# Fitting an antibody to a plasmid stabilization protein

A tyrosine sits on a strand of the target, a plasmid stabilization protein from Dyadobacter, beside hydrophobic helix residues. The binder is an antibody Fv that covers this patch.

Target sequence: MKYEYTNAFIKDVKKSSSEVQSQIKNLIEEIKVVDRLVDIPNVKKMKGFSNAFRIRLGEYRVGVLWEDEKLALARMLHRREIYRYFP

Starting design: VH: QVQLVQSGGEVKKPGASVKVSCKASGYDDDDKPLSWVRQAPGQGLEWMGWILQLFSDRNYEQKFQGRVTMTTDTSTGTAYMELRSLTSDDTAVYYCARNPLMYGVDPGDGDDSVWGQGTTVTVSS VL: DIQLTQSPDSLAVSLGERATINCKSSQSLDYKLSDKTYLAWYQQKPGQPPKLLIYWASIRASGVPDRFSGSGSGTDFTLTISSLQAEDVAVYYCQQLKYSEYTFGGGTKVDIK

The two are predicted to dock like this:
């Protein structure tokens, strides 16, 4: 699957623990090998948005945007923060 | 202000490998994508792939899959591109580059478009 | 796969005259998510690495003279040098940044007539 990093996502992950960074590495590898958004484990559409989704990663959520068959990795936030700051 | 400084030119025989280094001077961008691009004599620019060390993410163009390895030594801030099983078609100048456009940032204000000076690799028998 | 086709392959222009370089993409480089057009233009002089001239199809990079302008959207793009100077003799490349191939065009060599 096609994907891109955003500066905000890079900053979010850089501030996280090595364990969370390891989980992100695994997620990236999964994204690279699947053909469809729905095949990403633990993905759910965000209510009220046509192109925004979240991926569960322990206590964190990865906010992603889907457009033109490309996945933008937009944010990585704690589960209590994702709905305030993403999308 | 970041500069990318590459290792010196090399002459190789067919079947050998080459490992080109790229080191950032100044404060680093090793948490951002680093690209490798080559240019054969008299030819255009050819994207080889990119690495983002923060995520251990390595993306190679299809034609280089299995022959190229891109790595980073974070202790020295040095990136490497190794190309194996060389042929005369691999004779080129090899560049490393940073491009903030790859992560949606306009060039300037601390994130600049930067290219290394290039490393000439000549493959001849 | 995305292809970029530049035209012409080479161009000779008198000093002070306008040079026009075209780049055509096999797919749209407009990206609704960001509201940007993912095309860049580079200048490469002999023995030097490429230098970014234009990004997002139409925005001049810092330090690039006003005589350089980019235009276009979708699949059709133009780099214009409004009044060619001696220092503008170079090869010019377009690049797409919407798709992970980060494809370059084949280049256009600009010379003084």
């Amino acid at each position: 699957m096609k994907y891109e990093y955003t500066n905000a996502f890079i900053k979010d992950v850089k501030k996280s623990s090595s364990e969370v960074q390891s989980q992100i590495k695994n997620l990236i590898e999964e994204i690279k090998v699947v053909d469809r958004l729905v095949d990403i484990p633990n993905v759910k559409k965000m209510k009220g948005f046509s192109n925004a989704f979240r991926i569960r990663l322990g206590e964190y959520r990865v906010g992603v945007l889907w457009e033109d068959e490309k996945l933008a990795l937009a944010r990585m936030l704690h589960r209590r923060e994702i709905y305030r700051y993403f999308p | 202000q970041v500069q990318l400084v590459q290792s010196g030119g090399e002459v190789k025989k067919p079947g050998a490998s080459v490992k080109v280094s790229c080191k950032a001077s100044g404060y680093d961008d090793d948490d951002k994508p680093l690209s490798w691009v080559r240019q054969a004599p008299g030819q255009g620019l050819e994207w080889m792939g990119w690495i983002l060390q923060l995520f251990s993410d390595r993306n190679y163009e299809q034609k280089f899959q299995g022959r190229v390895t891109m790595t980073t030594d974070t202790s020295t801030g040095t990136a490497y591109m190794e190309l194996r099983s060389l042929t005369s078609d691999d004779t080129a100048v090899y560049y490393c580059a940073r491009n903030p456009l790859m992560y949606g940032v306009d060039p300037g204000d601390g994130d600049d478009s930067v290219w290394g000076q290039g490393t000439t690799v000549t493959v001849s028998s | 796969d995305i292809q970029l086709t530049q035209s012409p392959d080479s161009l000779a222009v008198s000093l002070g005259e306008r040079a026009t370089i075209n780049c055509k993409s096999s797919q749209s480089l407009d990206y609704k998510l960001s509201d940007k057009t993912y095309l860049a233009w580079y200048q490469q002089k002999p023995g030097q690495p490429p230098k970014l001239l234009i990004y997002w199809a139409s925005i001049r990079a810092s330090g690039v003279p006003d005589r350089f302008s980019g235009s276009g959207s979708g699949t059709d793009f133009t780099l214009t040098i409004s009044s060619l100077q001696a220092e503008d003799v170079a090869v010019y490349y377009c690049q797409q940044l919407k798709y992970s191939e980060y494809t370059f065009g084949g280049g256009t060599k600009v010379d003084i007539k």

Structures and outcomes alike are computed predictions, not assay measurements. Binder residues carry VH or VL and are numbered sequentially along each chain. Unprefixed residues, such as that tyrosine, Y5, belong to the target. Each candidate is made from the parent, the best design so far.

## Candidate 1

Problem: Estimate whether VH D57S + VH Y103T + VL K98L improves, impairs or maintains predicted binding. VH D57 hydrogen-bonds to Y3 and Y5 and pairs with K32, VH Y103 touches N7 and I10, and VL K98 pairs with D68.

Solution: Likely impairs, severely. No reliable binding position emerges. Removing two salt bridges at once may be responsible.

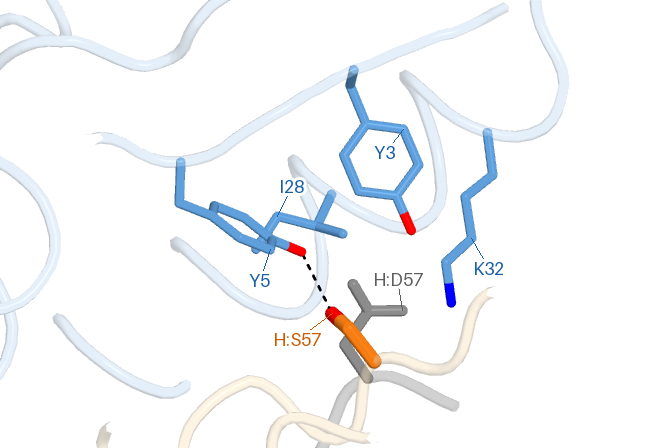
VH D57S near Y3, Y5 and K32, with the old side chain gray, the new orange and the target blue. Each close-up shows one of several predicted models, with close polar atoms joined by dashes; the text follows the consensus of the predictions, so the two can differ.

## Candidate 2

Problem: Would VH Y103I + VL Y31H make a stronger or weaker predicted binder? VH Y103 rests against N7 and I10, and VL Y31 against E67, D68 and K70.

Solution: Neither; it is comparable, and the parent stays. Both new residues meet E4, the isoleucine by packing and the histidine by hydrogen bonding. Gains and losses apparently balance.

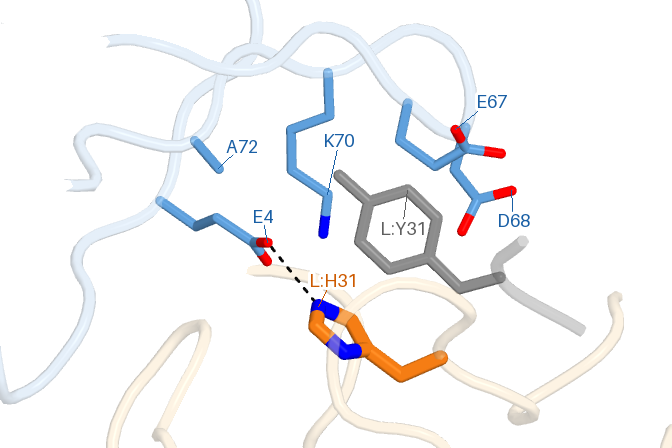
VL Y31H among E4, E67, D68 and K70.

## Candidate 3

Problem: Can VH Y103I + VL Y99D out-bind the parent? VH Y103 makes a backbone hydrogen bond with N7, while VL Y99 has no lasting contact.

Solution: Yes, it is predicted to, and it becomes the parent. VH I103 lies against Y5 and bonds with its backbone, while VL D99 grazes K2. The same isoleucine brought no gain in candidate 2, so its companion substitution seems to matter.

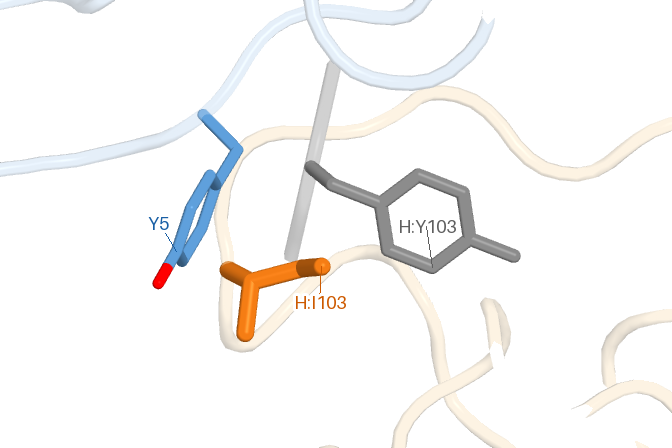
VH Y103I beside Y5, with the old binder overlaid on the new pose.

## Candidate 4

Problem: How should VH W50G + VH D57W + VH V105Q affect binding? VH W50 brushes Y3 and Y5, VH D57 hydrogen-bonds to both, and VH V105 lies along Y5, T6 and N7.

Solution: A large loss is predicted, and the complex is uncertain. Tryptophan probably crowds the aspartate's polar site, while glycine may leave a cavity.

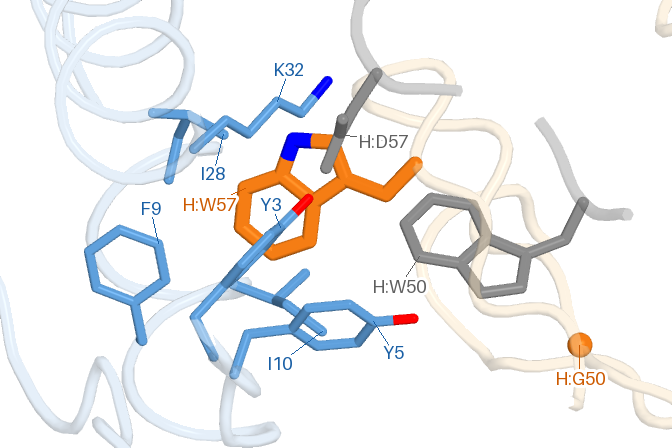
VH D57W + VH W50G near Y3, Y5 and K32.

## Candidate 5

Problem: With VH D31P + VH D57L + VH D106Y, would you expect stronger or weaker binding? VH D31 pairs with K14, VH D57 pairs with K32, and the VH D106 backbone bonds to N7.

Solution: Much weaker in the prediction, with no dependable placement. Stripping three acids plausibly reduces attraction to the target's lysines, and leucine cannot replace the hydrogen bonds to Y3 and Y5.

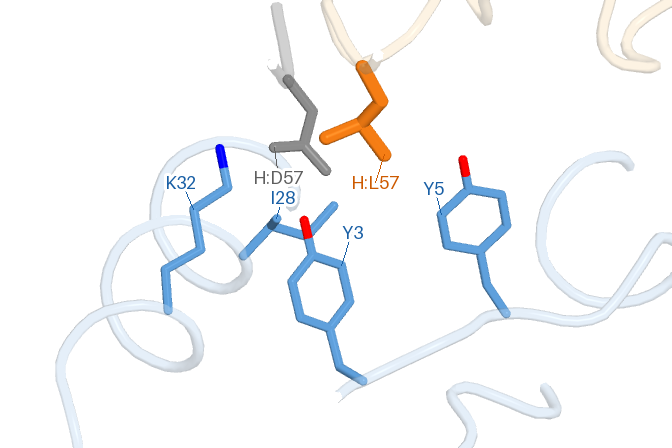
VH D57L beside Y3, Y5, I28 and K32.

## Candidate 6

Problem: Can VH S56Y + VL Y38W beat the parent? VH S56 skims K25 and E29, and VL Y38 hydrogen-bonds to E4.

Solution: No, predicted binding falls far short. VH Y56 leans on K25, but VL W38 loses E4, and VH I103 loses its backbone bond with Y5. The missing tyrosine hydroxyl beside E4 may contribute.

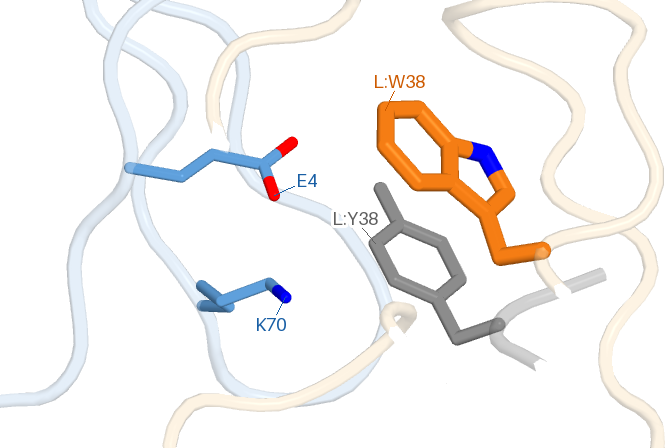
VL Y38W near E4 and K70.

## Candidate 7

Problem: Estimate the effect of VH W50F + VH L52K. VH W50 lightly touches Y3 and Y5, and VH L52 sits against Y5.

Solution: Computed binding is greatly impaired, and no clear arrangement emerges. Burying a charge against Y5 could be costly, though the smaller aromatic ring may share the blame.

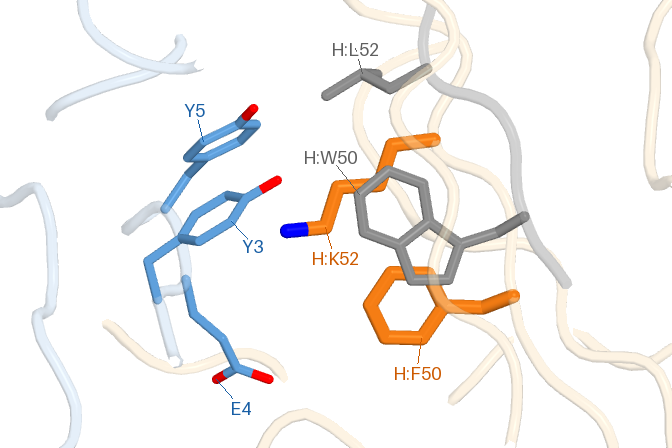
VH L52K + VH W50F near Y3, E4 and Y5.

## Candidate 8

Problem: Would you call VH I103W + VL L33Y a stronger or weaker predicted binder? VH I103 holds Y5, and VL L33 touches N51 and E67.

Solution: Weaker. VH W103 covers Y5 and I10 without the backbone bond, and VL Y33 hydrogen-bonds to N51. Bonds from VH R58 to K32 and VH N59 to Y3 disappear, suggesting that the larger rings shift the antibody.

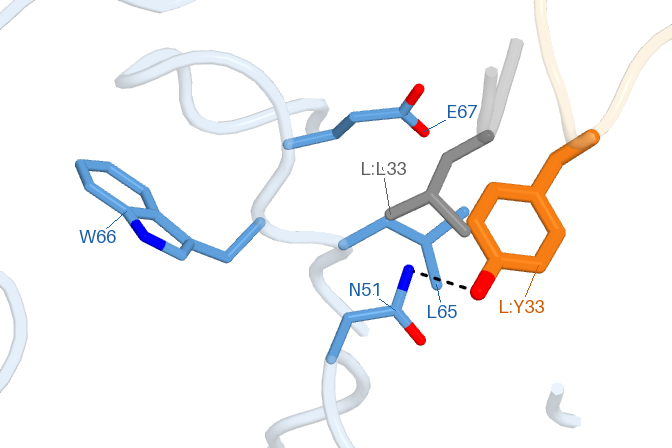
VL L33Y beside N51, L65 and E67.

## Candidate 9

Problem: Can VH F55L + VL L97S + VL K98Y out-bind the parent? VH F55 nestles among Y5, F9, I10, V13, I24 and K25. VL L97 has no persistent contact, and VL K98 pairs with D68.

Solution: Yes, predicted binding improves, and all three substitutions carry forward. VH L55 retains Y5, V13 and I24, VL Y98 lies against K70 with a backbone hydrogen bond, and VL S97 stays uninvolved. VH D29 takes over from VH D31 in pairing with K14. The loops may seat better, but no substitution can be credited alone.

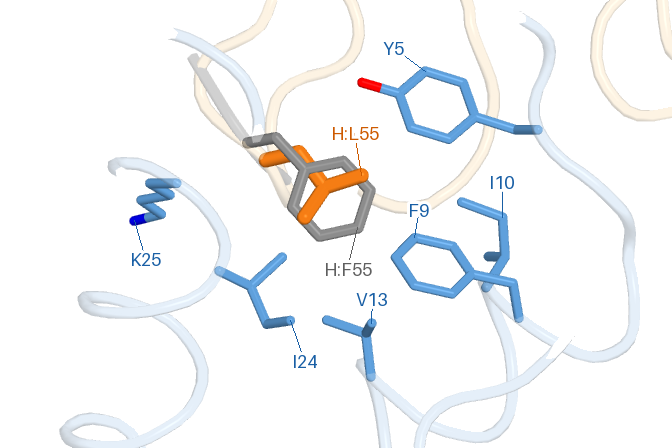
VH F55L among Y5, F9, V13 and I24.

## Candidate 10

Problem: Does VH M102F + VL K36Q + VL T37N improve, impair or maintain predicted binding? VH M102 grazes Y5, and neither VL residue steadily meets the target.

Solution: Likely impairs. VH F102 only brushes Y5 and N7, and the VL replacements add no contact. VH I103 loses the backbone bond it makes with N7 in this parent, perhaps because the neighbouring ring displaces its loop.

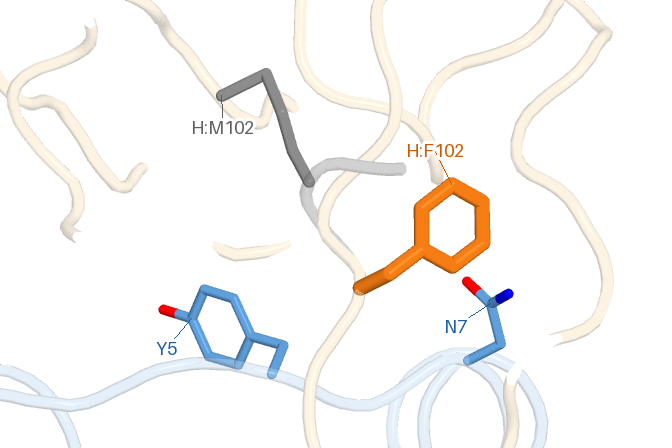
VH M102F near Y5 and N7, with the old binder overlaid on the new pose.

## Candidate 11

Problem: If VH D31E + VH L54Y + VL L33I were made, would binding be stronger or weaker? VH D31 touches I10, VH L54 meets V13 and K14, and VL L33 meets L65 and E67.

Solution: Weaker, as modelled. VH E31 pairs with K14, VH Y54 bonds to Q21 and the K14 backbone, and VL I33 keeps the leucine's partners. The polar gains may not repay lost packing on V13 and, from VH L55, on I24.

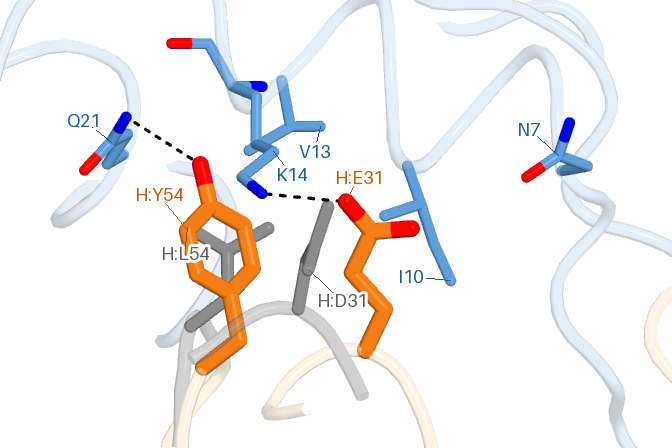
VH L54Y + VH D31E near I10, V13, K14 and Q21.

## Candidate 12

Problem: Can VH L55I + VL Y31D + VL Y98F surpass the parent? VH L55 contacts Y5, V13 and I24. VL Y31 spans E4, E67, D68 and K70, and VL Y98 rests on K70.

Solution: No, its computed binding falls short. VL F98 preserves the tyrosine's contacts, but VH I55 loses V13. VL D31 pairs with K70 yet sits near the like-charged E4, which VL Y38 releases. Repulsion and poorer packing could both contribute.

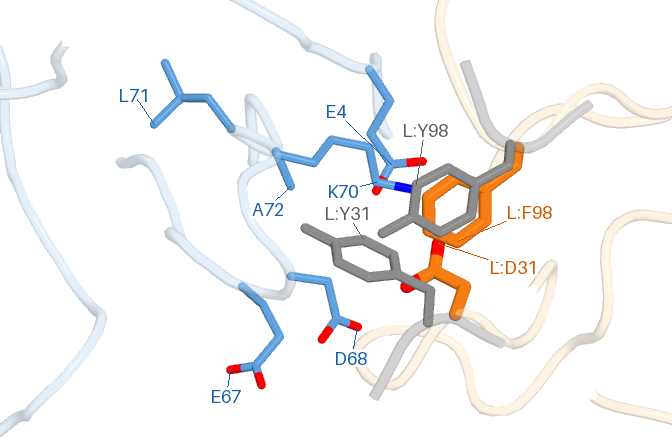
VL Y31D + VL Y98F near E4, D68 and K70.

## Candidate 13

Problem: Judge the effect of VH L52I + VH D57F + VL Y31L. VH L52 touches Y5, VH D57 links Y3, Y5 and K32, and VL Y31 bonds to the K70 backbone.

Solution: Predicted binding drops sharply, leaving no trustworthy geometry. Neither phenylalanine nor leucine offers side-chain hydrogen bonds, which may explain the loss.

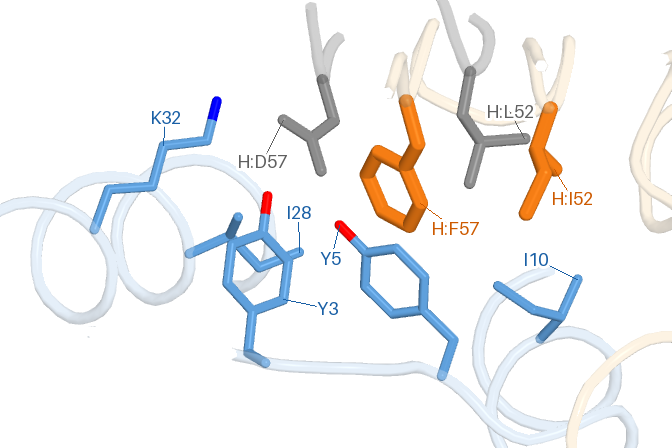
VH D57F + VH L52I near Y3, Y5 and K32.

## Candidate 14

Problem: Would VH D31I + VL L33R strengthen or weaken binding? VH D31 rests on I10, and VL L33 on L65 and E67.

Solution: The prediction is weaker. VH I31 keeps I10, and VL R33 pairs with E4 while touching L65 and A72. However, VH L55 trades I24 for I28 and VH I103 loses its N7 backbone bond, hinting at a less favorable seating.

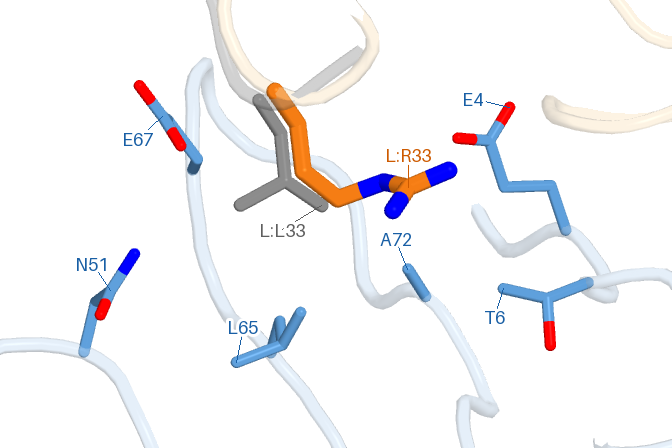
VL L33R among E4, L65, E67 and A72.

## Candidate 15

Problem: Can VH D31E + VH L55W + VH D57Y out-bind the parent? VH D31 touches I10, VH L55 sits among Y5, V13 and I24, and VH D57 holds Y3, Y5 and K32.

Solution: No, it is predicted to fall far behind, and its position is unresolved. Two large rings may overfill the surroundings of Y5, and tyrosine lacks the charge to pair with K32.

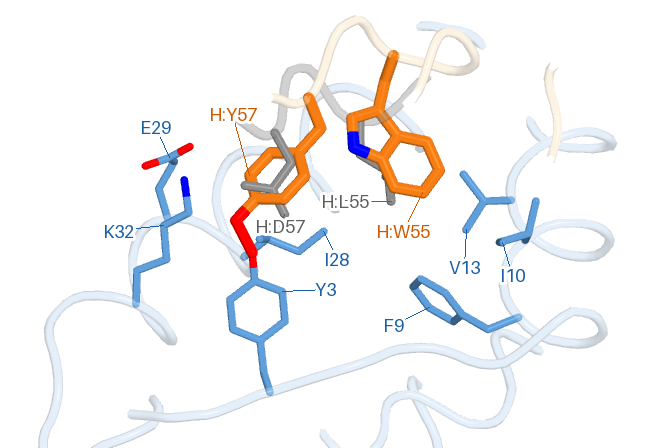
VH L55W + VH D57Y near Y3, F9, V13 and K32.

## Candidate 16

Problem: Estimate whether VH D30K + VH L55E + VH S56Y helps or harms predicted binding. VH D30 pairs with K14, VH L55 contacts Y5, V13 and I24, and VH S56 touches K25.

Solution: Likely harms. VH K30 loses K14, and VH E55 merely grazes K25. VH Y56 takes over the leucine's partners, suggesting that this pocket rejects a charge and accepts a neighbouring ring as partial compensation.

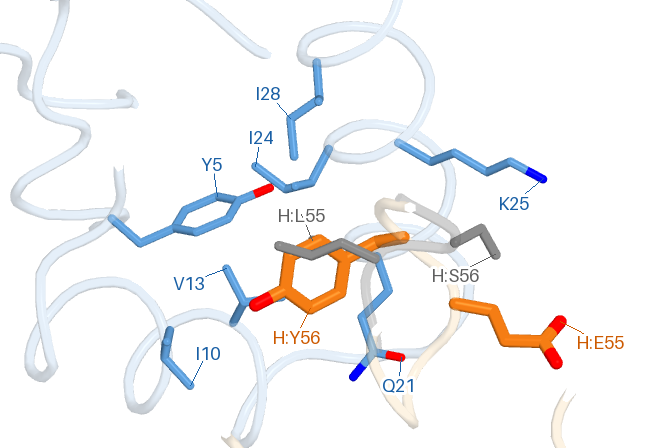
VH S56Y + VH L55E near Y5, V13, I24 and K25.

## Candidate 17

Problem: Would VL D30F + VL K32R give a stronger or weaker binder? VL D30 skims D68, while VL K32 touches E67 and bonds to D68 through its backbone.

Solution: Neither; predicted binding is comparable, so the parent stays. VL F30 remains marginal, and VL R32 forms salt bridges with E67 and D68. These may only just repay the cost of displacing water.

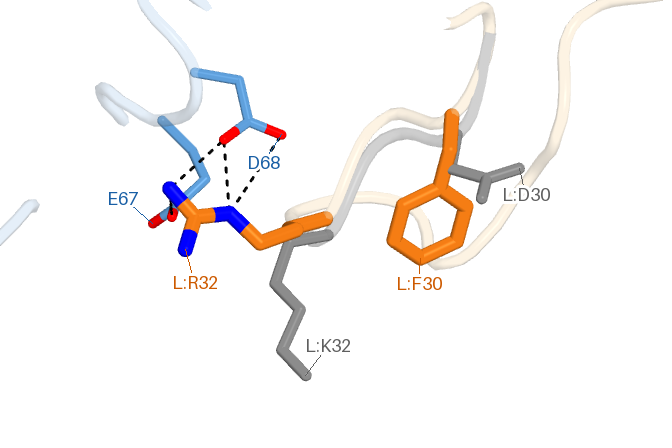
VL K32R + VL D30F beside E67 and D68.

## Candidate 18

Problem: Can VH L55F + VL Y98E outdo the parent? VH L55 meets Y5, V13 and I24, and VL Y98 lies against K70.

Solution: No, modelled binding is far weaker. VH F55 additionally reaches F9, I10 and I28, and VL E98 pairs with K70, so their contacts do not explain the drop. Lost aromatic packing on K70, or an acid placed near D68, might.

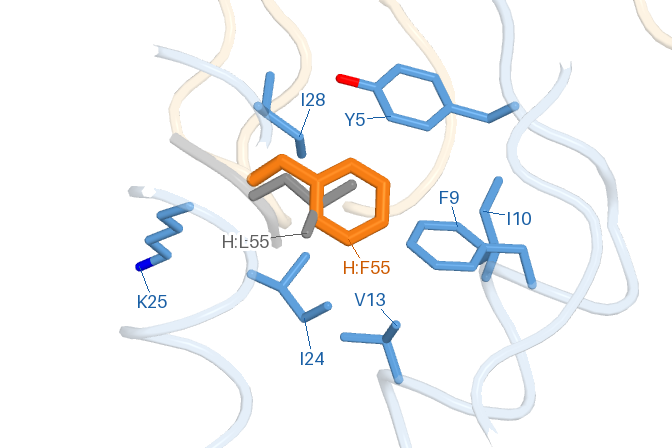
VH L55F among Y5, F9, I10, V13, I24 and I28.

## What the target wants

The best design is candidate 9, predicted to bind far better than the start, with a confidently modelled interface. It carries VH F55L + VH Y103I + VL L97S + VL K98Y + VL Y99D.

Final design: VH: QVQLVQSGGEVKKPGASVKVSCKASGYDDDDKPLSWVRQAPGQGLEWMGWILQLLSDRNYEQKFQGRVTMTTDTSTGTAYMELRSLTSDDTAVYYCARNPLMIGVDPGDGDDSVWGQGTTVTVSS VL: DIQLTQSPDSLAVSLGERATINCKSSQSLDYKLSDKTYLAWYQQKPGQPPKLLIYWASIRASGVPDRFSGSGSGTDFTLTISSLQAEDVAVYYCQQSYDSEYTFGGGTKVDIK

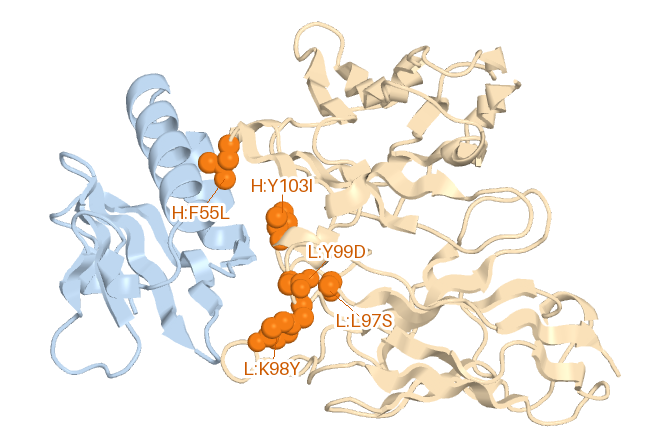
The final complex, with the target pale blue, the binder pale orange and the side chains changed from the start as orange spheres.

The predictions favor a hydrophobic centre, with VH W50, VH L52 and VH L55 around Y5, VH L54 on V13, and VH I103 on I10 with its backbone bonded to N7. Beside it, they favor a small acid, VH D57, linking Y3, Y5 and K32. Every candidate replacing it fares far worse, though always with other substitutions present.

At the edges, the favored design offers acids, VH D29 and VH D30, to K14. Three tyrosines, VL Y31, VL Y38 and VL Y98, combine packing with hydrogen bonds around E4 and K70.

Because the substitutions come in groups, these preferences remain inferences. The predictions discourage charges in the hydrophobic centre, extra bulk around Y5 and acids in place of the tyrosines beside K70. An added salt bridge or a wider spread of contacts does not by itself mean better predicted binding.